# Side-chain requirements of a minibinder against a glutaredoxin-like protein

The target was a glutaredoxin-like protein with this sequence: MLWLQSRTLHLTKYSKPLQRMLCEASAKLPVLTLFTKHPCSLCEEAKVMLEPHKHKFILQEIDITLPDHSVWLEKYKYEIPVFHLNGKFLMKHRVDIQKLENQLLNLELQDESNK

The starting minibinder had this sequence: QNFEDVAGLSPEELRQFKRQYAEVSEYITKQYESWDGLDDEEDMKEIIRRYLEDEEEETGFKYTERFINKMYRRWLRDFENQ

All structures were computed, and every statement about binding is a prediction drawn from those models rather than a measurement.

## The loop and the second helix

The binder edit Ser34Val gave weaker predicted binding than the starting design, which remained the baseline. At the end of the first helix, Ser34 hydrogen-bonded through its backbone to target Lys37. Valine kept that bond and added packing against target Lys37 and Cys40, so the contacts did not explain the decline.

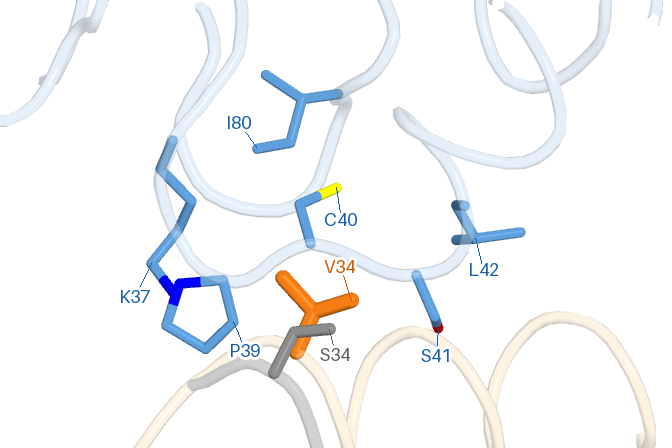
Ser34Val beside target Lys37, Cys40 and their neighbours, with the old side chain in gray, the new one in orange and target residues in blue. These views use one predicted model apiece and draw its polar contacts as dashes; the description keeps to bonds found in a majority of the models.

For Leu38Phe/Ile47Val, predicted affinity was higher, and this mutant became the baseline. Position 38 in the loop and position 47 in the second helix lay against target Tyr78 both before and after. Binder Trp35 gained contact with target Thr65 and a hydrogen bond to the Lys77 backbone, while losing target Tyr78 and Ile80. Binder Tyr27 gained a hydrogen bond to target His93, and binder Gln31 left target Tyr78. An aromatic ring beside a smaller aliphatic group may have fitted the tyrosine better, but neither edit could be credited alone.

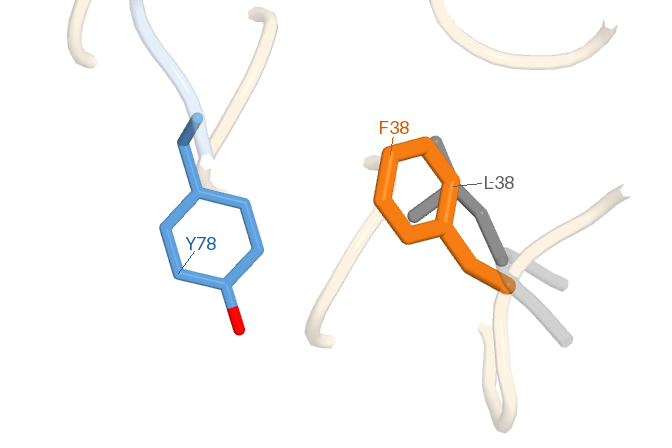
Leu38Phe beside target Tyr78.

Glu46Asp/Asp54Glu made predicted binding far weaker. In the baseline, these second-helix residues rested on target Tyr78 and His93, respectively, whereas the mutant could not be placed reliably on the target. Both edits preserved charge, which suggested that side-chain length mattered at one or both sites.

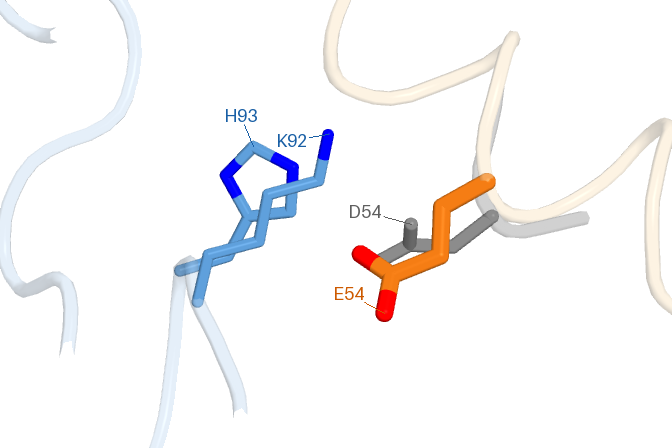
Asp54Glu laid onto the baseline pose, near target Lys92 and His93.

Predicted affinity was lower for Trp35Ser/Glu46Phe. The loop tryptophan had touched target Lys37, Ile64, Thr65, Leu73 and Lys77, whose aliphatic portions suit a broad indole ring, but serine made no lasting contact. The binder adopted a different pose, with Phe46 against target Leu42, Glu79 and His93, whereas Glu46 had met target Tyr78. Either edit could have driven the rearrangement.

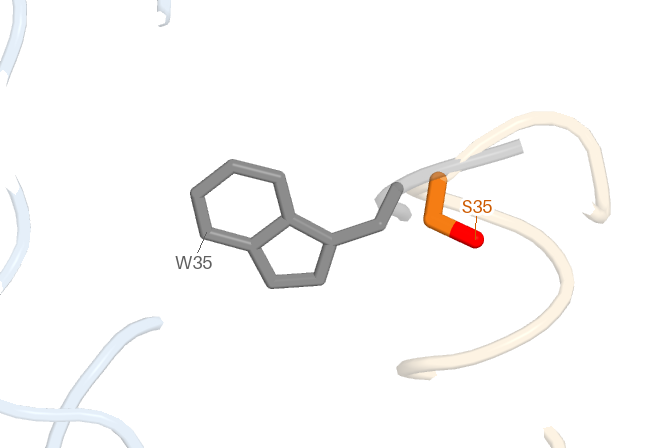
Trp35Ser with the old binder laid onto the new pose and no target residue near enough to draw.

The single edit Trp35Asp led to much weaker predicted binding. It replaced the indole with a short, charged group, and no dependable model of the complex emerged. Aspartate is costly to bury and covers little surface, so the result implied that tryptophan anchored the loop to the target's largely nonpolar patch.

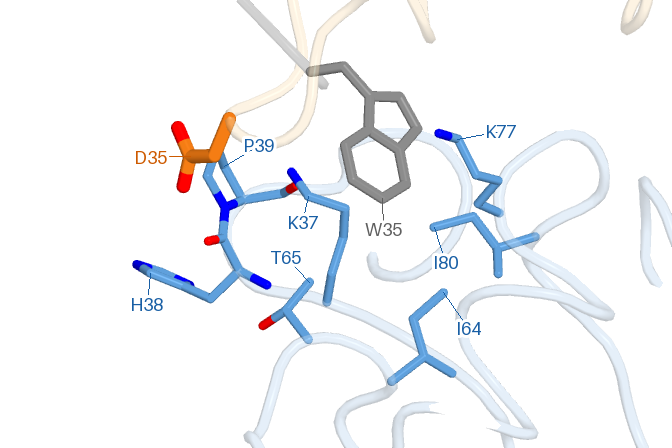
Trp35Asp laid onto the baseline pose, among target residues including Lys37, Ile64, Thr65, Lys77 and Ile80.

With Asp40Asn, predicted affinity was essentially unchanged, and the edit was not kept. Neither side chain at this loop position engaged the target consistently. Nearby contacts shifted: binder Asp39 gained a salt bridge to target Lys77, for example, while binder Asp43 lost its hydrogen bond to target Tyr78. The charge at position 40 appeared dispensable.

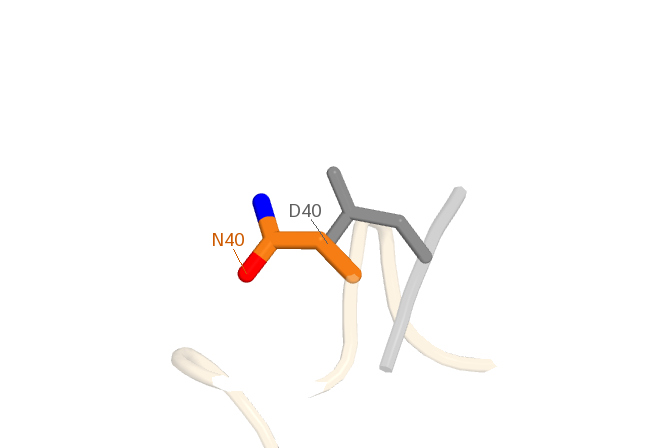
Asp40Asn, with no target residue close enough to show.

## Contacts around target His93, Tyr78 and Lys77

Tyr51Thr sharply lowered predicted affinity. From the second helix, Tyr51 had packed against target His93 and hydrogen-bonded to target Arg94, whereas threonine only grazed the histidine. Although threonine also carries a hydroxyl, it probably lacked the reach and flat surface needed to serve both partners. A new hydrogen bond from binder Tyr27 to the backbone of target Ile80 did not compensate.

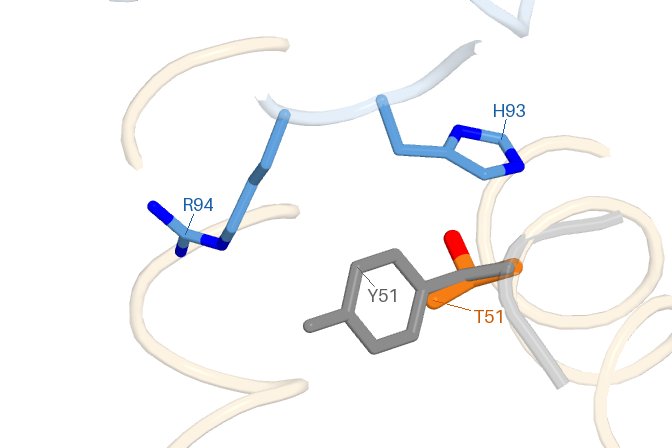
Tyr51Thr opposite target His93 and Arg94.

The Phe38Val mutant showed far weaker predicted binding than the baseline. Valine still touched target Tyr78, but binder Arg50 no longer did, while binder Tyr27 gained a hydrogen bond to that residue's backbone. Shorter than both phenylalanine and the original leucine, valine may have enclosed the target ring less completely.

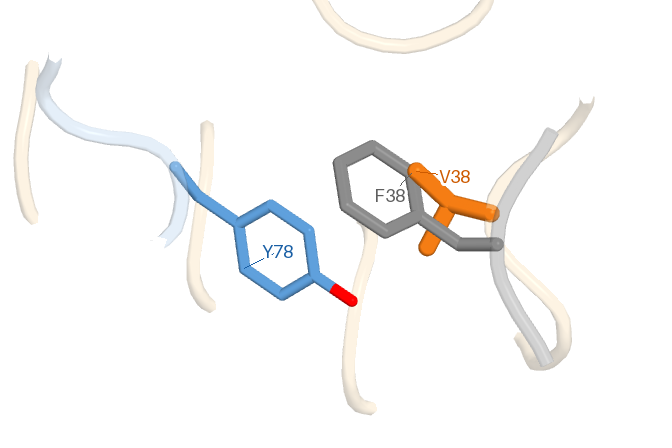
Phe38Val next to target Tyr78.

Asp54Asn resulted in much lower predicted affinity. Asp54 had lain against target His93, and with the amide in its place the binder had no trustworthy modelled position. Because the two side chains are similar in size, the negative charge, close to target His93 and Lys92, was probably important. The earlier mutant containing Asp54Glu hinted that charge might not suffice, although its second edit left that uncertain.

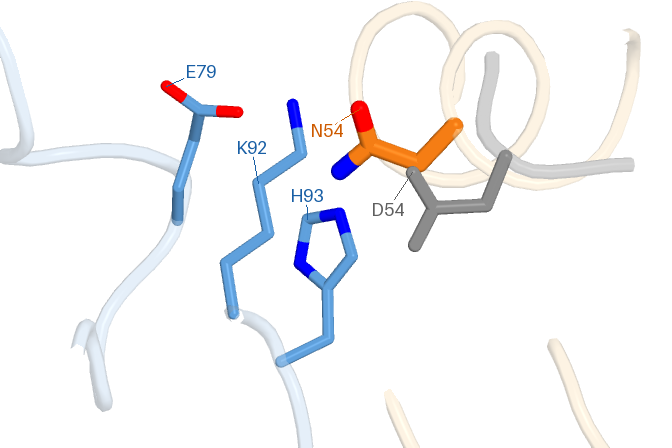
Asp54Asn laid onto the baseline pose, with target Glu79, Lys92 and His93.

After the loop edit Gly37Asn, predicted binding was stronger, and the mutant became the new baseline. Glycine had made no persistent contact, and asparagine merely brushed target Lys77. Binder Trp35 regained target Ile80 while losing its hydrogen bond to the Lys77 backbone, and binder Lys30 added packing against target Glu45. The benefit may have been indirect, since replacing glycine restricts a loop's flexibility.

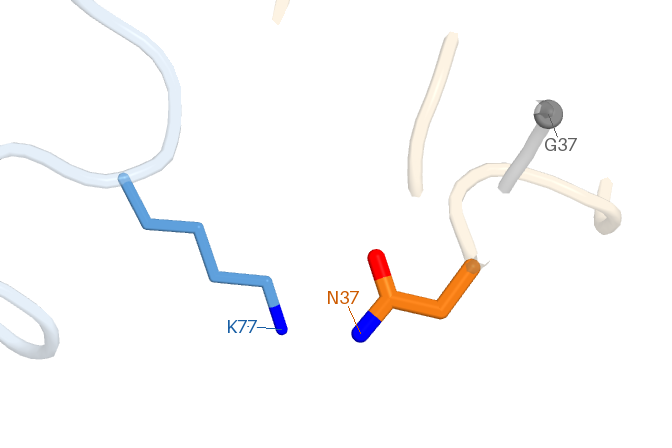
Gly37Asn near target Lys77, with the old binder laid onto the new pose.

## The first helix against target Leu42 and Glu45

Lys30Val lowered predicted affinity relative to this baseline. Lysine had laid its chain against target Leu42 and Glu45 and formed a salt bridge with the glutamate. Valine retained only the leucine contact, and binder Tyr27 and Arg50 lost hydrogen bonds to target His93. Nonpolar packing apparently replaced only part of what lysine supplied.

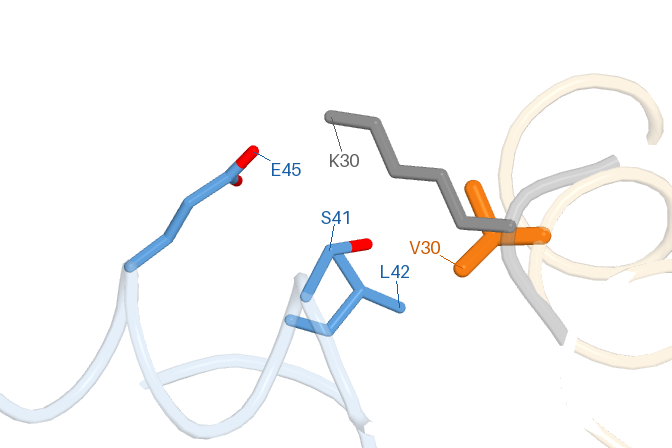
Lys30Val facing target Ser41, Leu42 and Glu45.

For Lys30Asp, predicted binding was also weaker. Aspartate likewise touched target Leu42 but could not pair with Glu45, and the same hydrogen bonds to target His93 disappeared. Since neutral and acidic replacements fared similarly, loss of the long cationic side chain was a simpler explanation than charge repulsion.

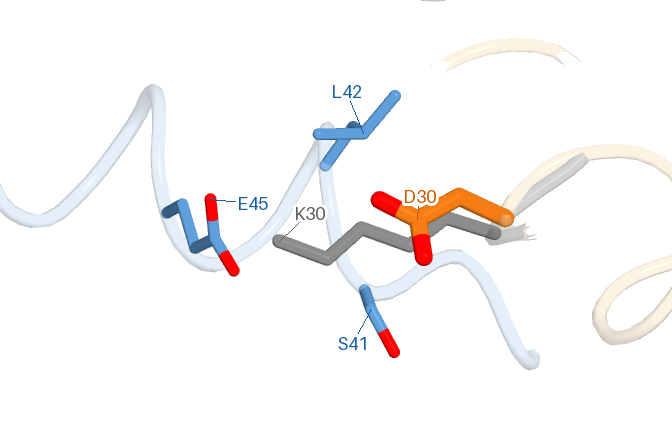
Lys30Asp facing target Ser41, Leu42 and Glu45.

Tyr27Ile/Glu46Lys left predicted affinity about level, and the baseline was retained. Ile27 preserved packing against target Leu42 and His93 without the tyrosine's hydrogen bond, and Lys46 met target Tyr78 as glutamate had. Binder Glu26 gained a salt bridge to target Arg94, while binder Arg50 lost contacts with target Lys75, Tyr78 and His93. Both edited positions seemed tolerant provided that packing survived, although opposing effects could have cancelled.

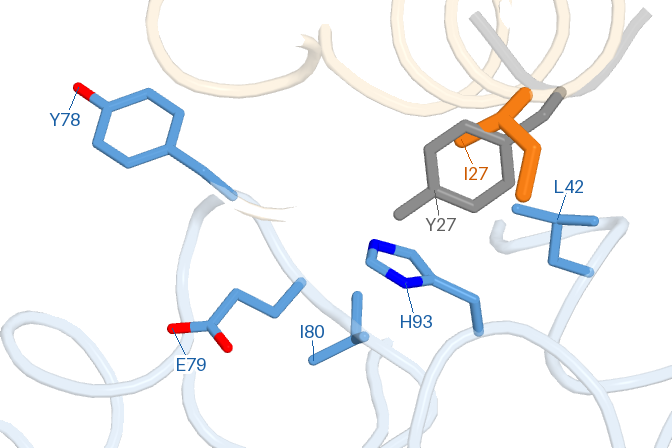
Tyr27Ile among target Leu42, Tyr78, Glu79, Ile80 and His93.

## Helical positions within and beyond the contact surface

Predicted binding became far weaker with Asp43Lys. In the second helix, Asp43 had both packed against and hydrogen-bonded to target Tyr78, which lysine scarcely reached. Binder Glu46 also lost that tyrosine, and binder Phe38 lost target Lys77. A carboxylate can accept a hydrogen bond from a tyrosine hydroxyl, whereas a charged lysine cannot, and positive charge may also have been unfavorable near target Lys77.

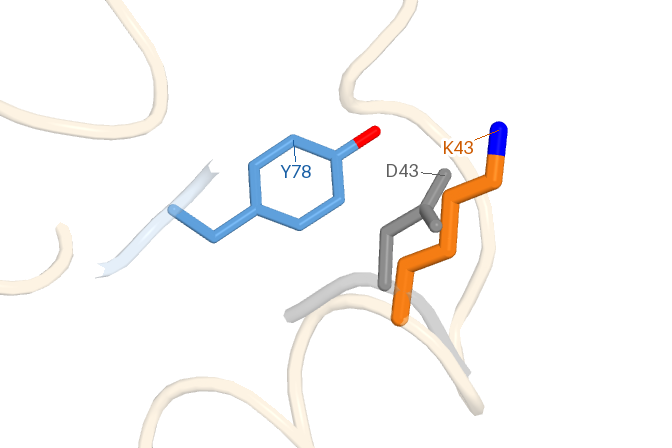
Asp43Lys beside target Tyr78.

Glu80Arg made no appreciable difference to predicted affinity and was not carried forward. This third-helix position had no stable target contact with either charge. Elsewhere, binder Asp54 lost its packing against target His93 and binder Glu55 its salt bridge to target Arg94, which suggested that individual modelled contacts could lapse at little cost.

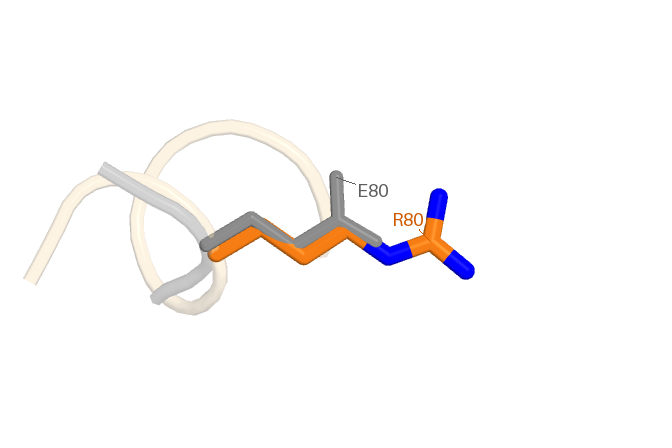
Glu80Arg, with no target residue within drawing range.

The Lys30Arg/Tyr51Val mutant had far lower predicted affinity. No reliable complex was obtained, so its contacts could not be read. Arginine preserved the charge that had paired with target Glu45, while valine removed the ring and hydroxyl that had engaged target His93 and Arg94. Given Tyr51Thr, position 51 was the likelier cause, although the edits were not separated.

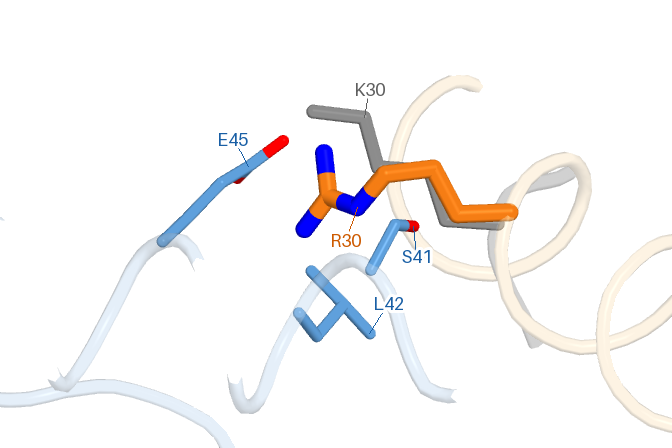
Lys30Arg laid onto the baseline pose, near target Ser41, Leu42 and Glu45.

Ile28Ala strengthened predicted binding and was kept. Neither residue at this first-helix position made sustained contact with the target. Its neighbour Tyr27, however, exchanged a hydrogen bond to target His93 for bonds to the backbone of target Glu79 and Ile80, and binder Arg50 lost its backbone bond to that histidine. Small, helix-favoring alanine may have let the helix settle differently. Similar Tyr27 bonds had appeared with Lys30Val, so they alone did not ensure a gain.

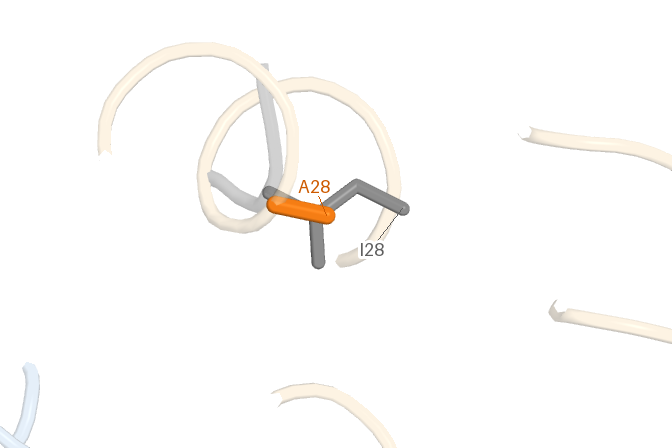
Ile28Ala, with no target residue near enough to show.

## The interface as a whole

The best design combined Ile28Ala/Gly37Asn/Leu38Phe/Ile47Val. Its interface was modelled with confidence, and its predicted binding was far stronger than that of the starting design.

Its sequence was: QNFEDVAGLSPEELRQFKRQYAEVSEYATKQYESWDNFDDEEDMKEVIRRYLEDEEEETGFKYTERFINKMYRRWLRDFENQ

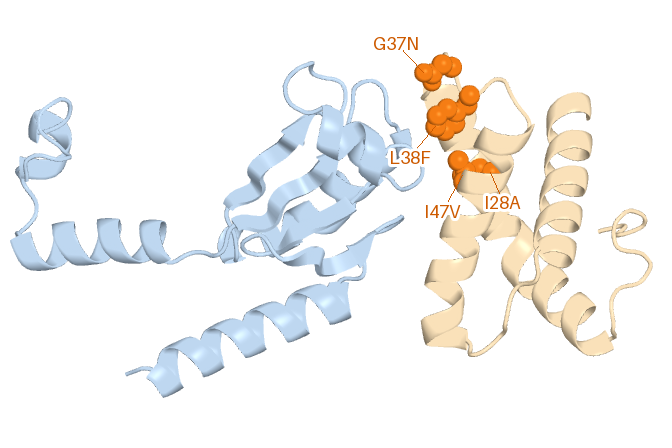
The final complex, with the target in pale blue, the binder in pale orange and the side chains changed by Ile28Ala/Gly37Asn/Leu38Phe/Ile47Val as orange spheres.

The predictions favored a binder with aromatic anchors supported by well-placed charges. Trp35 covered the target patch around Ile64, Leu73 and Ile80. Phe38 and the hydrogen-bond acceptor Asp43 surrounded target Tyr78, together with Val47 and Arg50, the latter also pairing with target Glu79. Target His93 and its neighbours were best served by tyrosine at binder position 51 and aspartate at 54, and target Leu42 and Glu45 by a long cationic side chain at 30. Alanine at 28 and asparagine at 37 helped despite little or no direct contact, while positions 40 and 80 tolerated changes in charge.

The predictions disfavored small replacements for the aromatic residues at binder positions 35, 38 and 51, loss of the aspartates at 43 and 54, removal of the positive charge at 30, and valine at 34.